How does an antibody hold a patch of hydrophobic loops edged with arginines? The site on this EfeO-type cupredoxin-like domain-containing protein from Sphingomonadales poses that problem: nonpolar surface favors burial, while the charges beside it are costly to take out of water.

Target sequence: MQDSGKAHPSRRGLLRISGAAALLTFALATAAAPATARSPAPQKYTVVMANMSFGKLPGGVKVGDTIVWVNRDSVPHTATARDKSFDVRVQQGQSVSMVVKKAGSIAFYCIYHPAMRGTLTVAAQ

Starting antibody Fv: VH: QVQLVQSGAEVKKPGSSVKVSCKASGYTFTDYSIHWVRQAPGQGLEWMGIIFPFDGYSYYNQRFKGRVTITADESTSTAYMELSSLRSEDTAVYYCARARFDDLRLDYWGQGTLVTVSS VL: DIVMTQTPLSLSVTPGQPASISCRSSQSLVNSPGDNFLHWYLQKPGQSPQLLIYKVSNRFSGVPDRFSGSGSGTDFTLKISRVEAEDVGVYYCMQTYQIQSTFGQGTKLEIK

Predicted complex (target, then binder):
Amino acid sequence: MQDSGKAHPSRRGLLRISGAAALLTFALATAAAPATARSPAPQKYTVVMANMSFGKLPGGVKVGDTIVWVNRDSVPHTATARDKSFDVRVQQGQSVSMVVKKAGSIAFYCIYHPAMRGTLTVAAQ
Amino acid sequence: QVQLVQSGAEVKKPGSSVKVSCKASGYTFTDYSIHWVRQAPGQGLEWMGIIFPFDGYSYYNQRFKGRVTITADESTSTAYMELSSLRSEDTAVYYCARARFDDLRLDYWGQGTLVTVSS
Amino acid sequence: DIVMTQTPLSLSVTPGQPASISCRSSQSLVNSPGDNFLHWYLQKPGQSPQLLIYKVSNRFSGVPDRFSGSGSGTDFTLKISRVEAEDVGVYYCMQTYQIQSTFGQGTKLEIK
């Protein structure tokens, strides 16, 4: 079989077959538990700390993504959430990776330089 | 209740060093910074430096570079300020004060420690 | 260093009358979100300094509402709407915009 050929048919072929719920859902059943349920791959974003400030903050951050804090200054910095959900210390010239664990609008600052501030907006996964 | 209790008054000779202690209580020591501020007789307040006890990072007023050392001991909730190579103009009351991380305002102060440097 | 300049350096006030103290910084104390890192302290005779006002206009716990602060950028003012005898002492402004903090020279307030 076939060909059914054929099958679309117009008569010619299709066999059409009618009826009988030919559309049996079998194809449906084979729509296997869909890969469409899988979570998107985690993303990685870089935030530069330079000139006593946080650089451009990424948009689109979700829980499970990674922030890489890169300190380009000659003094240490922190990225410290006001709600204490993260506290990352980055020595001069170093980089530190942080997995984002909490959704929301999270204000943060450098403990050593309180005028150095930012807000990280994080969506649920 | 937040308290900062400093060590007692000291009399020192020129060229020596002094180490003033500041014992904190009534709060989580590593959640705040400690500043040191001095006041010469009849004069205003002069900022000396800061320490962050949670990691030991310190920063000093450039005018004291090389003479001031500020440390903290988490196990005793105590900060220390040491001033070396003392001169008569270092005669002052020395204060410790607690500061919030988010804007460094000095919300609670120690009672002050008089250091007299006399020949 | 950020230089903090207070005026007047001395003030004599009749009880019940208002008082005003000015503080000027050599550079702006505002960060990009709009906070100003300027604080006011009172040192009463024989006492340690105490916090009155933080970030320009916020009264610290227990500070009477006759104390108020205003200003932005480089120019700041502390006001006392009705001076009382317990208000005598020296008032200091302080910037914490930089980690190396600085105080104004102080303004001595007396009752006449």

Every structure and outcome here is computed, with nothing measured in a lab. Antibody residues are marked HC (heavy chain) or LC (light chain), and unmarked residues belong to the target. Numbering is sequential along each chain. Each design alters the incumbent, the best sequence so far.

## HC Asp55Ile

HC Asp55, in CDR-H2, rests against target Tyr112 and hydrogen-bonds to it. The prediction for this variant is weaker binding. It cannot be placed reliably, but isoleucine's side chain cannot hydrogen-bond, which may explain the loss.

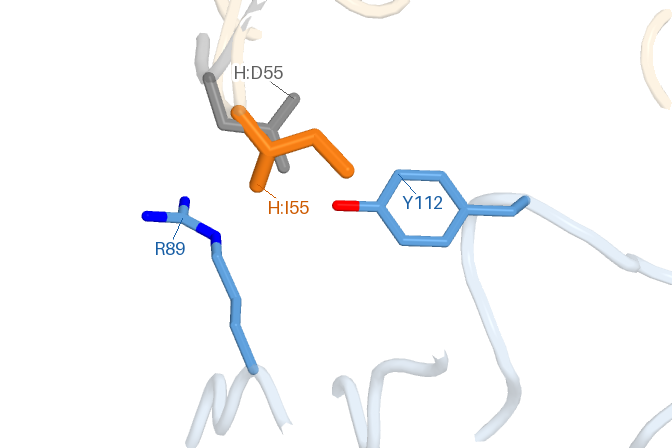
HC Asp55Ile laid onto the incumbent's pose near Arg89 and Tyr112, with the old side chain gray, the new one orange and target residues blue. Throughout, dashed lines are the polar contacts of just the one model drawn; the description keeps to bonds found in a majority of the models.

## LC Phe37Trp

LC Phe37, in CDR-L1, lies against Pro114, Ala115 and Arg117. Taken alone, the substitution is expected to bind far less tightly than the incumbent. No dependable pose emerges; the larger indole may simply not fit.

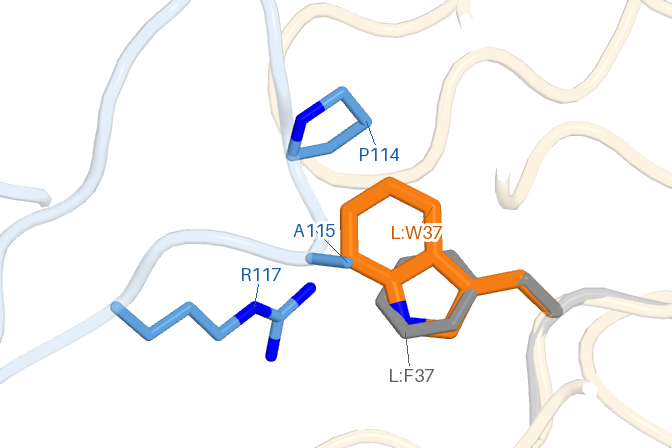
LC Phe37Trp laid onto the incumbent's pose beside Pro114, Ala115 and Arg117.

## HC Phe101Tyr

HC Phe101, in CDR-H3, contacts Ile111. In our computational screen, tyrosine is predicted to weaken binding. Its contacts are uncertain, though burying a hydroxyl beside a nonpolar side chain could be costly.

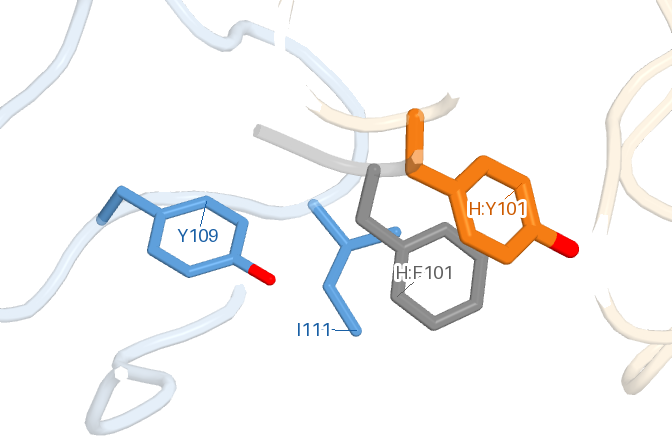
HC Phe101Tyr with target Tyr109 and Ile111.

## HC Asp102Gln

HC Asp102, in CDR-H3, forms a salt bridge with Arg82, touches Tyr109 and makes a backbone hydrogen bond to Arg117. The glutamine form is modelled to grip about as tightly, so the incumbent stays. The pose shifts, but the partners remain, and a hydrogen bond to Arg82 seems to compensate for the lost salt bridge.

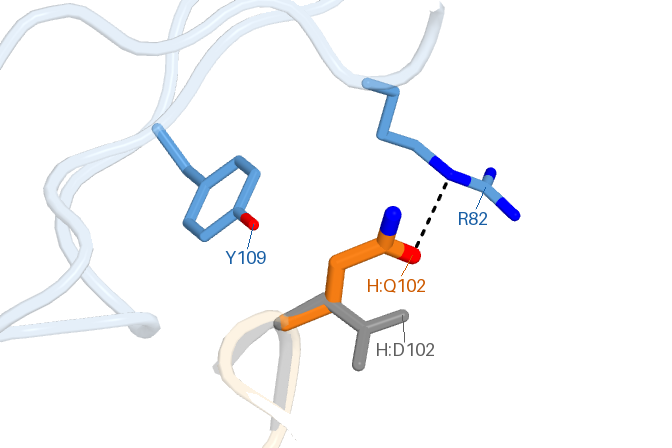
HC Asp102Gln near Arg82 and Tyr109, with the incumbent laid onto the new pose.

## LC Tyr97Val

LC Tyr97, in CDR-L3, leans on Ala115. Here the computed verdict is poorer binding. The variant has no trustworthy pose, but valine may be too short to reach where the ring does.

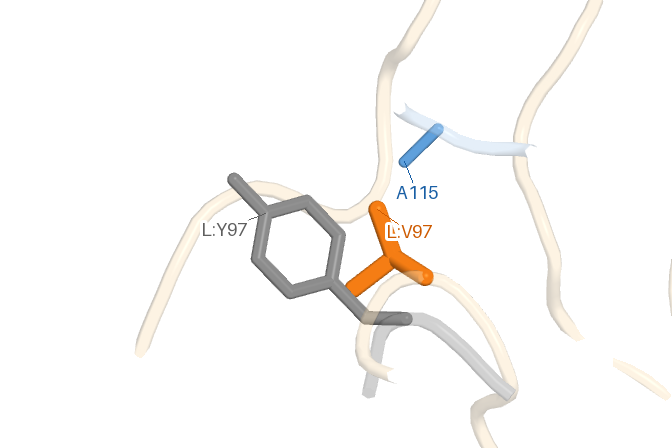
LC Tyr97Val with target Ala115.

## LC Pro33Glu

LC Pro33, in CDR-L1, sits against Arg117. On its own, this substitution is predicted to tighten binding, and the design becomes the incumbent.

Glutamate keeps the contact and adds a salt bridge to Arg117, which already pairs with LC Asp35. Elsewhere, LC Asn31 gains a hydrogen bond to the Ala115 backbone, while HC Asp102 leaves Tyr109. The new charge pair probably helps, and removing proline's backbone constraint may also let the loop settle.

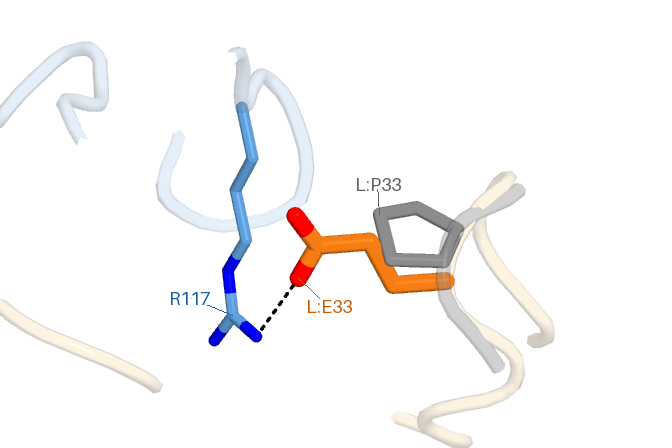
LC Pro33Glu with target Arg117.

## HC Phe101Gly

In the new incumbent, HC Phe101 meets both Tyr109 and Ile111. The screen predicts that glycine weakens binding. It only grazes these residues and Pro114. Together with the tyrosine result, this suggests a need for bulk that is wholly nonpolar.

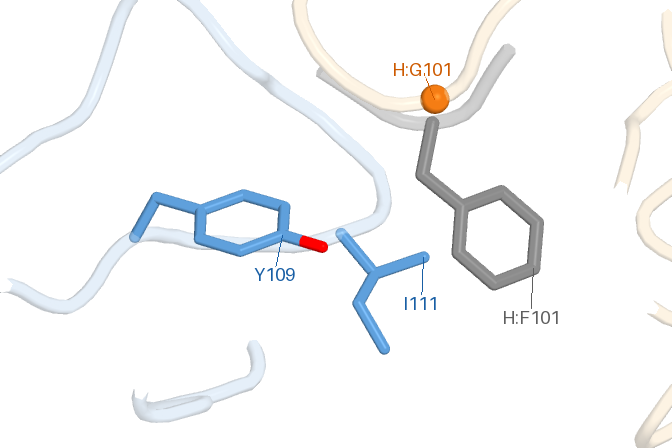
HC Phe101Gly with target Tyr109 and Ile111.

## LC Phe37Glu

LC Phe37 still covers Pro114, Ala115 and Arg117. The glutamate form is computed to grip far less tightly. It makes a salt bridge with Arg117, but the ring's packing disappears and the pose shifts. LC Asp35 loses its own bridge, LC Asn31 its hydrogen bond to Ala115, and HC Phe101 its contact with Tyr109. A new charge pair apparently cannot repay that disruption.

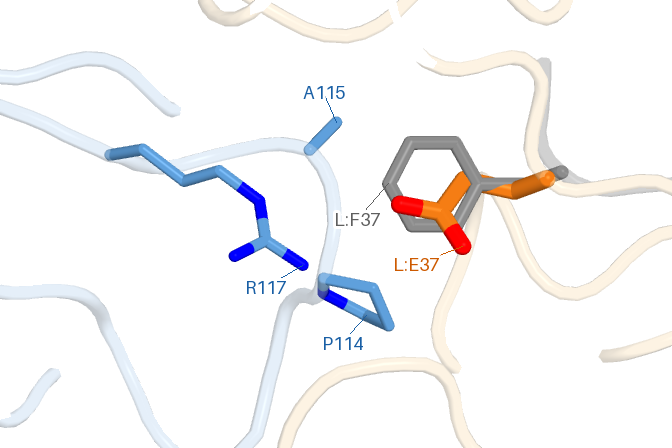
LC Phe37Glu with target Pro114, Ala115 and Arg117.

## HC Asp55Asn

HC Asp55 now touches Arg89 and Tyr112, with a salt bridge to the former and a hydrogen bond to the latter. The forecast for asparagine is worse binding. It hydrogen-bonds to Asp87 instead, in a shifted pose. The heavy chain picks up Lys84 and Thr80, but HC Phe52 loses its packing with Tyr112, HC Tyr57 with Pro76, and LC Glu33 with Arg117. Since isoleucine also fares worse, the negative charge probably matters.

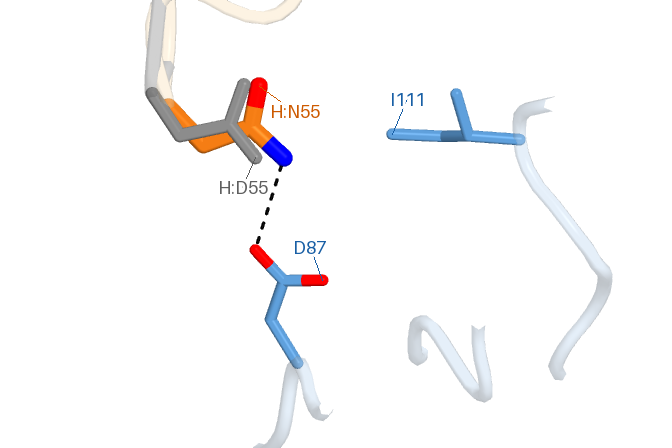
HC Asp55Asn near Asp87 and Ile111, with the incumbent laid onto the new pose.

## HC Phe52Leu

HC Phe52, in CDR-H2, presses against Ile111 and Tyr112. Taken alone, the leucine variant is expected to bind far less tightly. Its placement is unresolved, but the result suggests that hydrophobicity alone cannot replace a broad, flat ring.

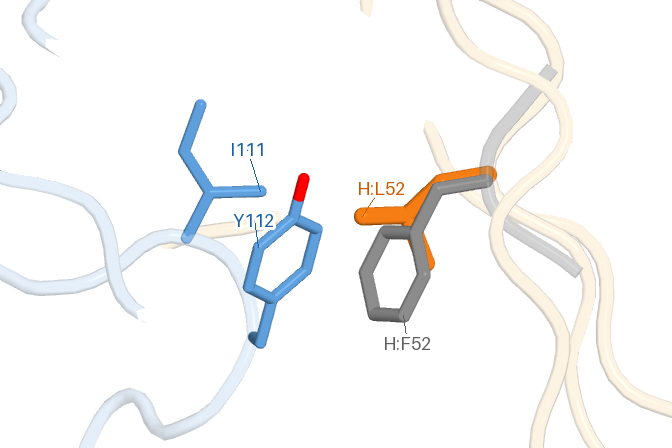
HC Phe52Leu with target Ile111 and Tyr112.

## LC Asn31Gln

LC Asn31, in CDR-L1, touches Ala115 and hydrogen-bonds to its backbone. In our screen, glutamine is predicted to leave binding about unchanged, and it is not kept. It contacts Ala115 and Arg117 without the hydrogen bond, while LC Glu33 loses its packing against Arg117. The changes appear to cancel.

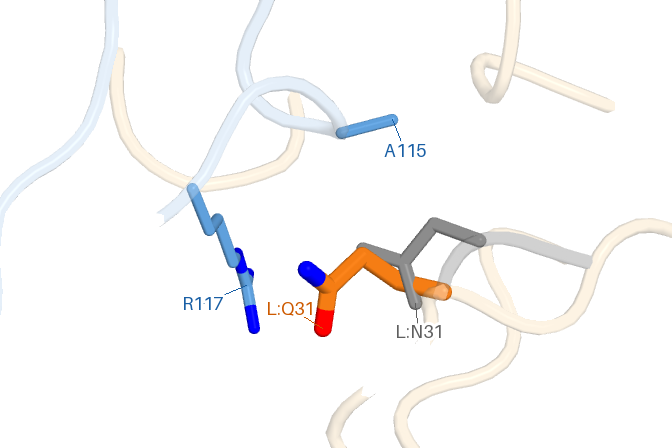
LC Asn31Gln with target Ala115 and Arg117.

## HC Asp103Tyr

HC Asp103, in CDR-H3, only brushes Pro114. The tyrosine form is modelled to hold about as tightly, so the incumbent stands. The ring lies against Arg117, and HC Asp102 regains Tyr109. Arg117 loses its salt bridges to LC Glu33 and LC Asp35, but also escapes the nearby positive charge of LC Lys55, plausibly an even trade.

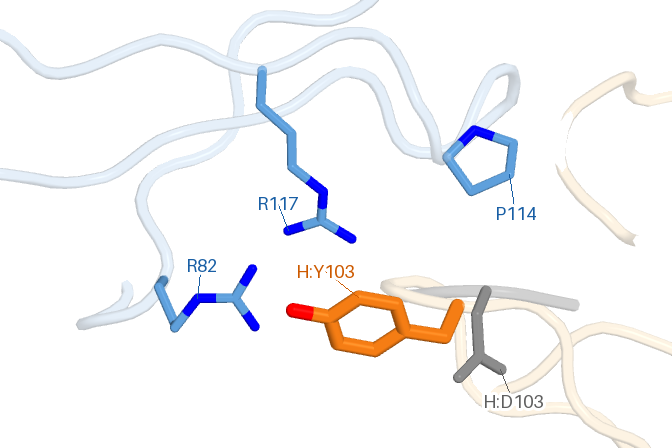
HC Asp103Tyr with target Arg82, Pro114 and Arg117.

## HC Asp102Glu

In the incumbent, HC Asp102 retains just its backbone hydrogen bond to Arg117. The prediction for glutamate is better binding, and this design, which also carries LC Glu33, becomes the incumbent. The backbone bond persists and the salt bridge with Arg82 returns. An extra methylene likely brings the charge within reach. Glutamine, equally long but neutral, offers no gain in the starting background, so length and charge may both count.

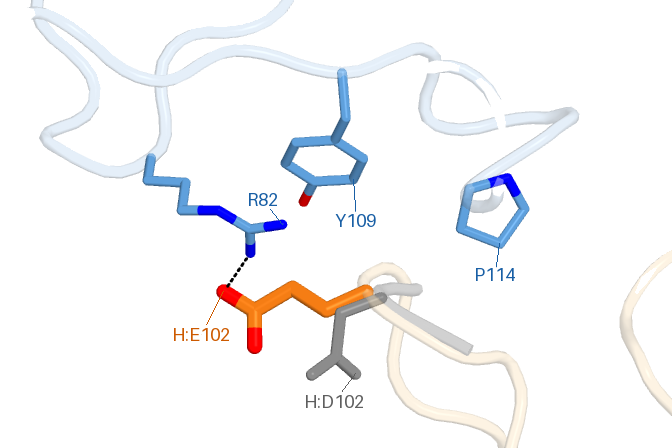
HC Asp102Glu with target Arg82, Tyr109 and Pro114.

## HC Asp103Ile

HC Asp103 still makes only glancing contact with Pro114. By itself, isoleucine is expected to loosen binding. It touches Pro114 just as lightly, so the contacts do not explain the result.

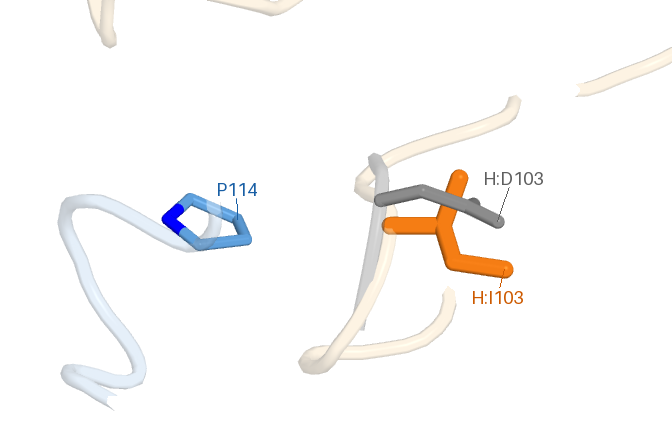
HC Asp103Ile with target Pro114.

## LC Phe37Tyr

The LC Phe37 ring spans Pro114, Ala115 and Arg117. The screen predicts about the same binding with tyrosine, so phenylalanine stays. Tyrosine still covers Pro114 and Ala115, and it hydrogen-bonds to Arg117 and the Pro114 backbone. Arg117 gives up its bridges to LC Glu33 and LC Asp35 and no longer sits close to LC Lys55. Keeping a ring of similar size probably separates this result from those for tryptophan and glutamate.

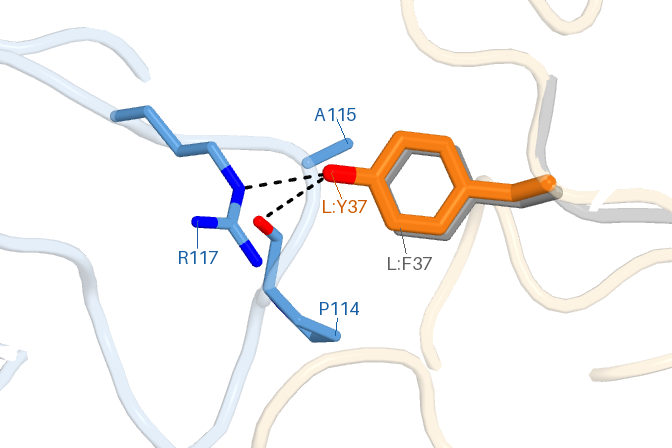
LC Phe37Tyr with target Pro114, Ala115 and Arg117.

## LC Ile99Met

LC Ile99, in CDR-L3, nestles against Tyr112 and His113. The methionine form is predicted to grip less tightly. It keeps only His113, and HC Glu102 loses its bridge to Arg82. The branched, less flexible isoleucine may fill this spot better.

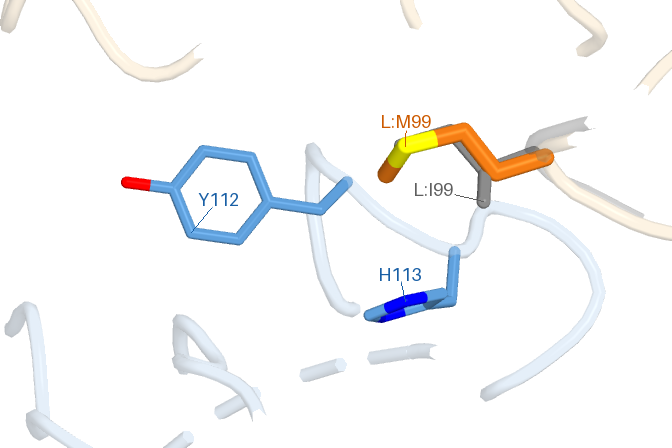
LC Ile99Met with target Tyr112 and His113.

## What this target favors

The best design is LC Pro33Glu + HC Asp102Glu. It is predicted to bind far better than the start, with moderate confidence in the modelled interface.

Final sequence: VH: QVQLVQSGAEVKKPGSSVKVSCKASGYTFTDYSIHWVRQAPGQGLEWMGIIFPFDGYSYYNQRFKGRVTITADESTSTAYMELSSLRSEDTAVYYCARARFEDLRLDYWGQGTLVTVSS VL: DIVMTQTPLSLSVTPGQPASISCRSSQSLVNSEGDNFLHWYLQKPGQSPQLLIYKVSNRFSGVPDRFSGSGSGTDFTLKISRVEAEDVGVYYCMQTYQIQSTFGQGTKLEIK

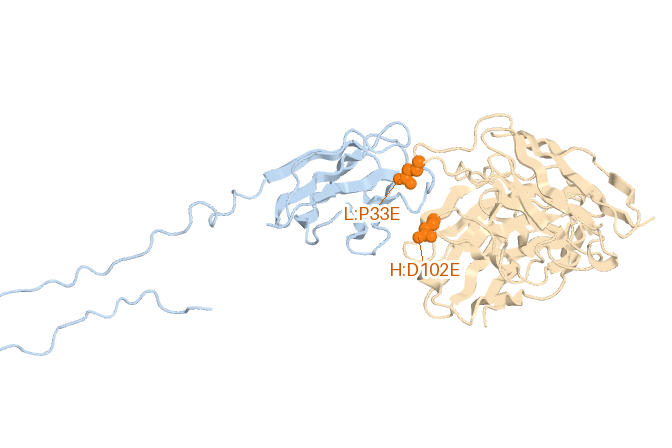
The whole complex, with the target pale blue, the antibody pale orange and the side chains of LC Pro33Glu + HC Asp102Glu as orange spheres.

The predictions favor closely fitted nonpolar side chains over the stretch from Ile111 to Ala115. That means phenylalanine at HC 52 and HC 101, phenylalanine or tyrosine at LC 37, tyrosine at LC 97 and isoleucine at LC 99. HC Phe54, HC Tyr57 and HC Leu104 also cover this surface, though no substitution tests them.

Around that center, they favor acids that reach the arginines: aspartate at HC 55 for Arg89, glutamate at HC 102 for Arg82, and LC Glu33 alongside LC Asp35 for Arg117. The Arg117 bridges appear exchangeable for other contacts, and LC 31 tolerates glutamine.

The predictions argue against shrinking the central rings, putting tryptophan at LC 37, adding a hydroxyl at HC 101, neutralizing HC 55 or placing isoleucine at HC 103. They favor a new salt bridge where it adds to the existing packing, and disfavor one that costs a central aromatic ring.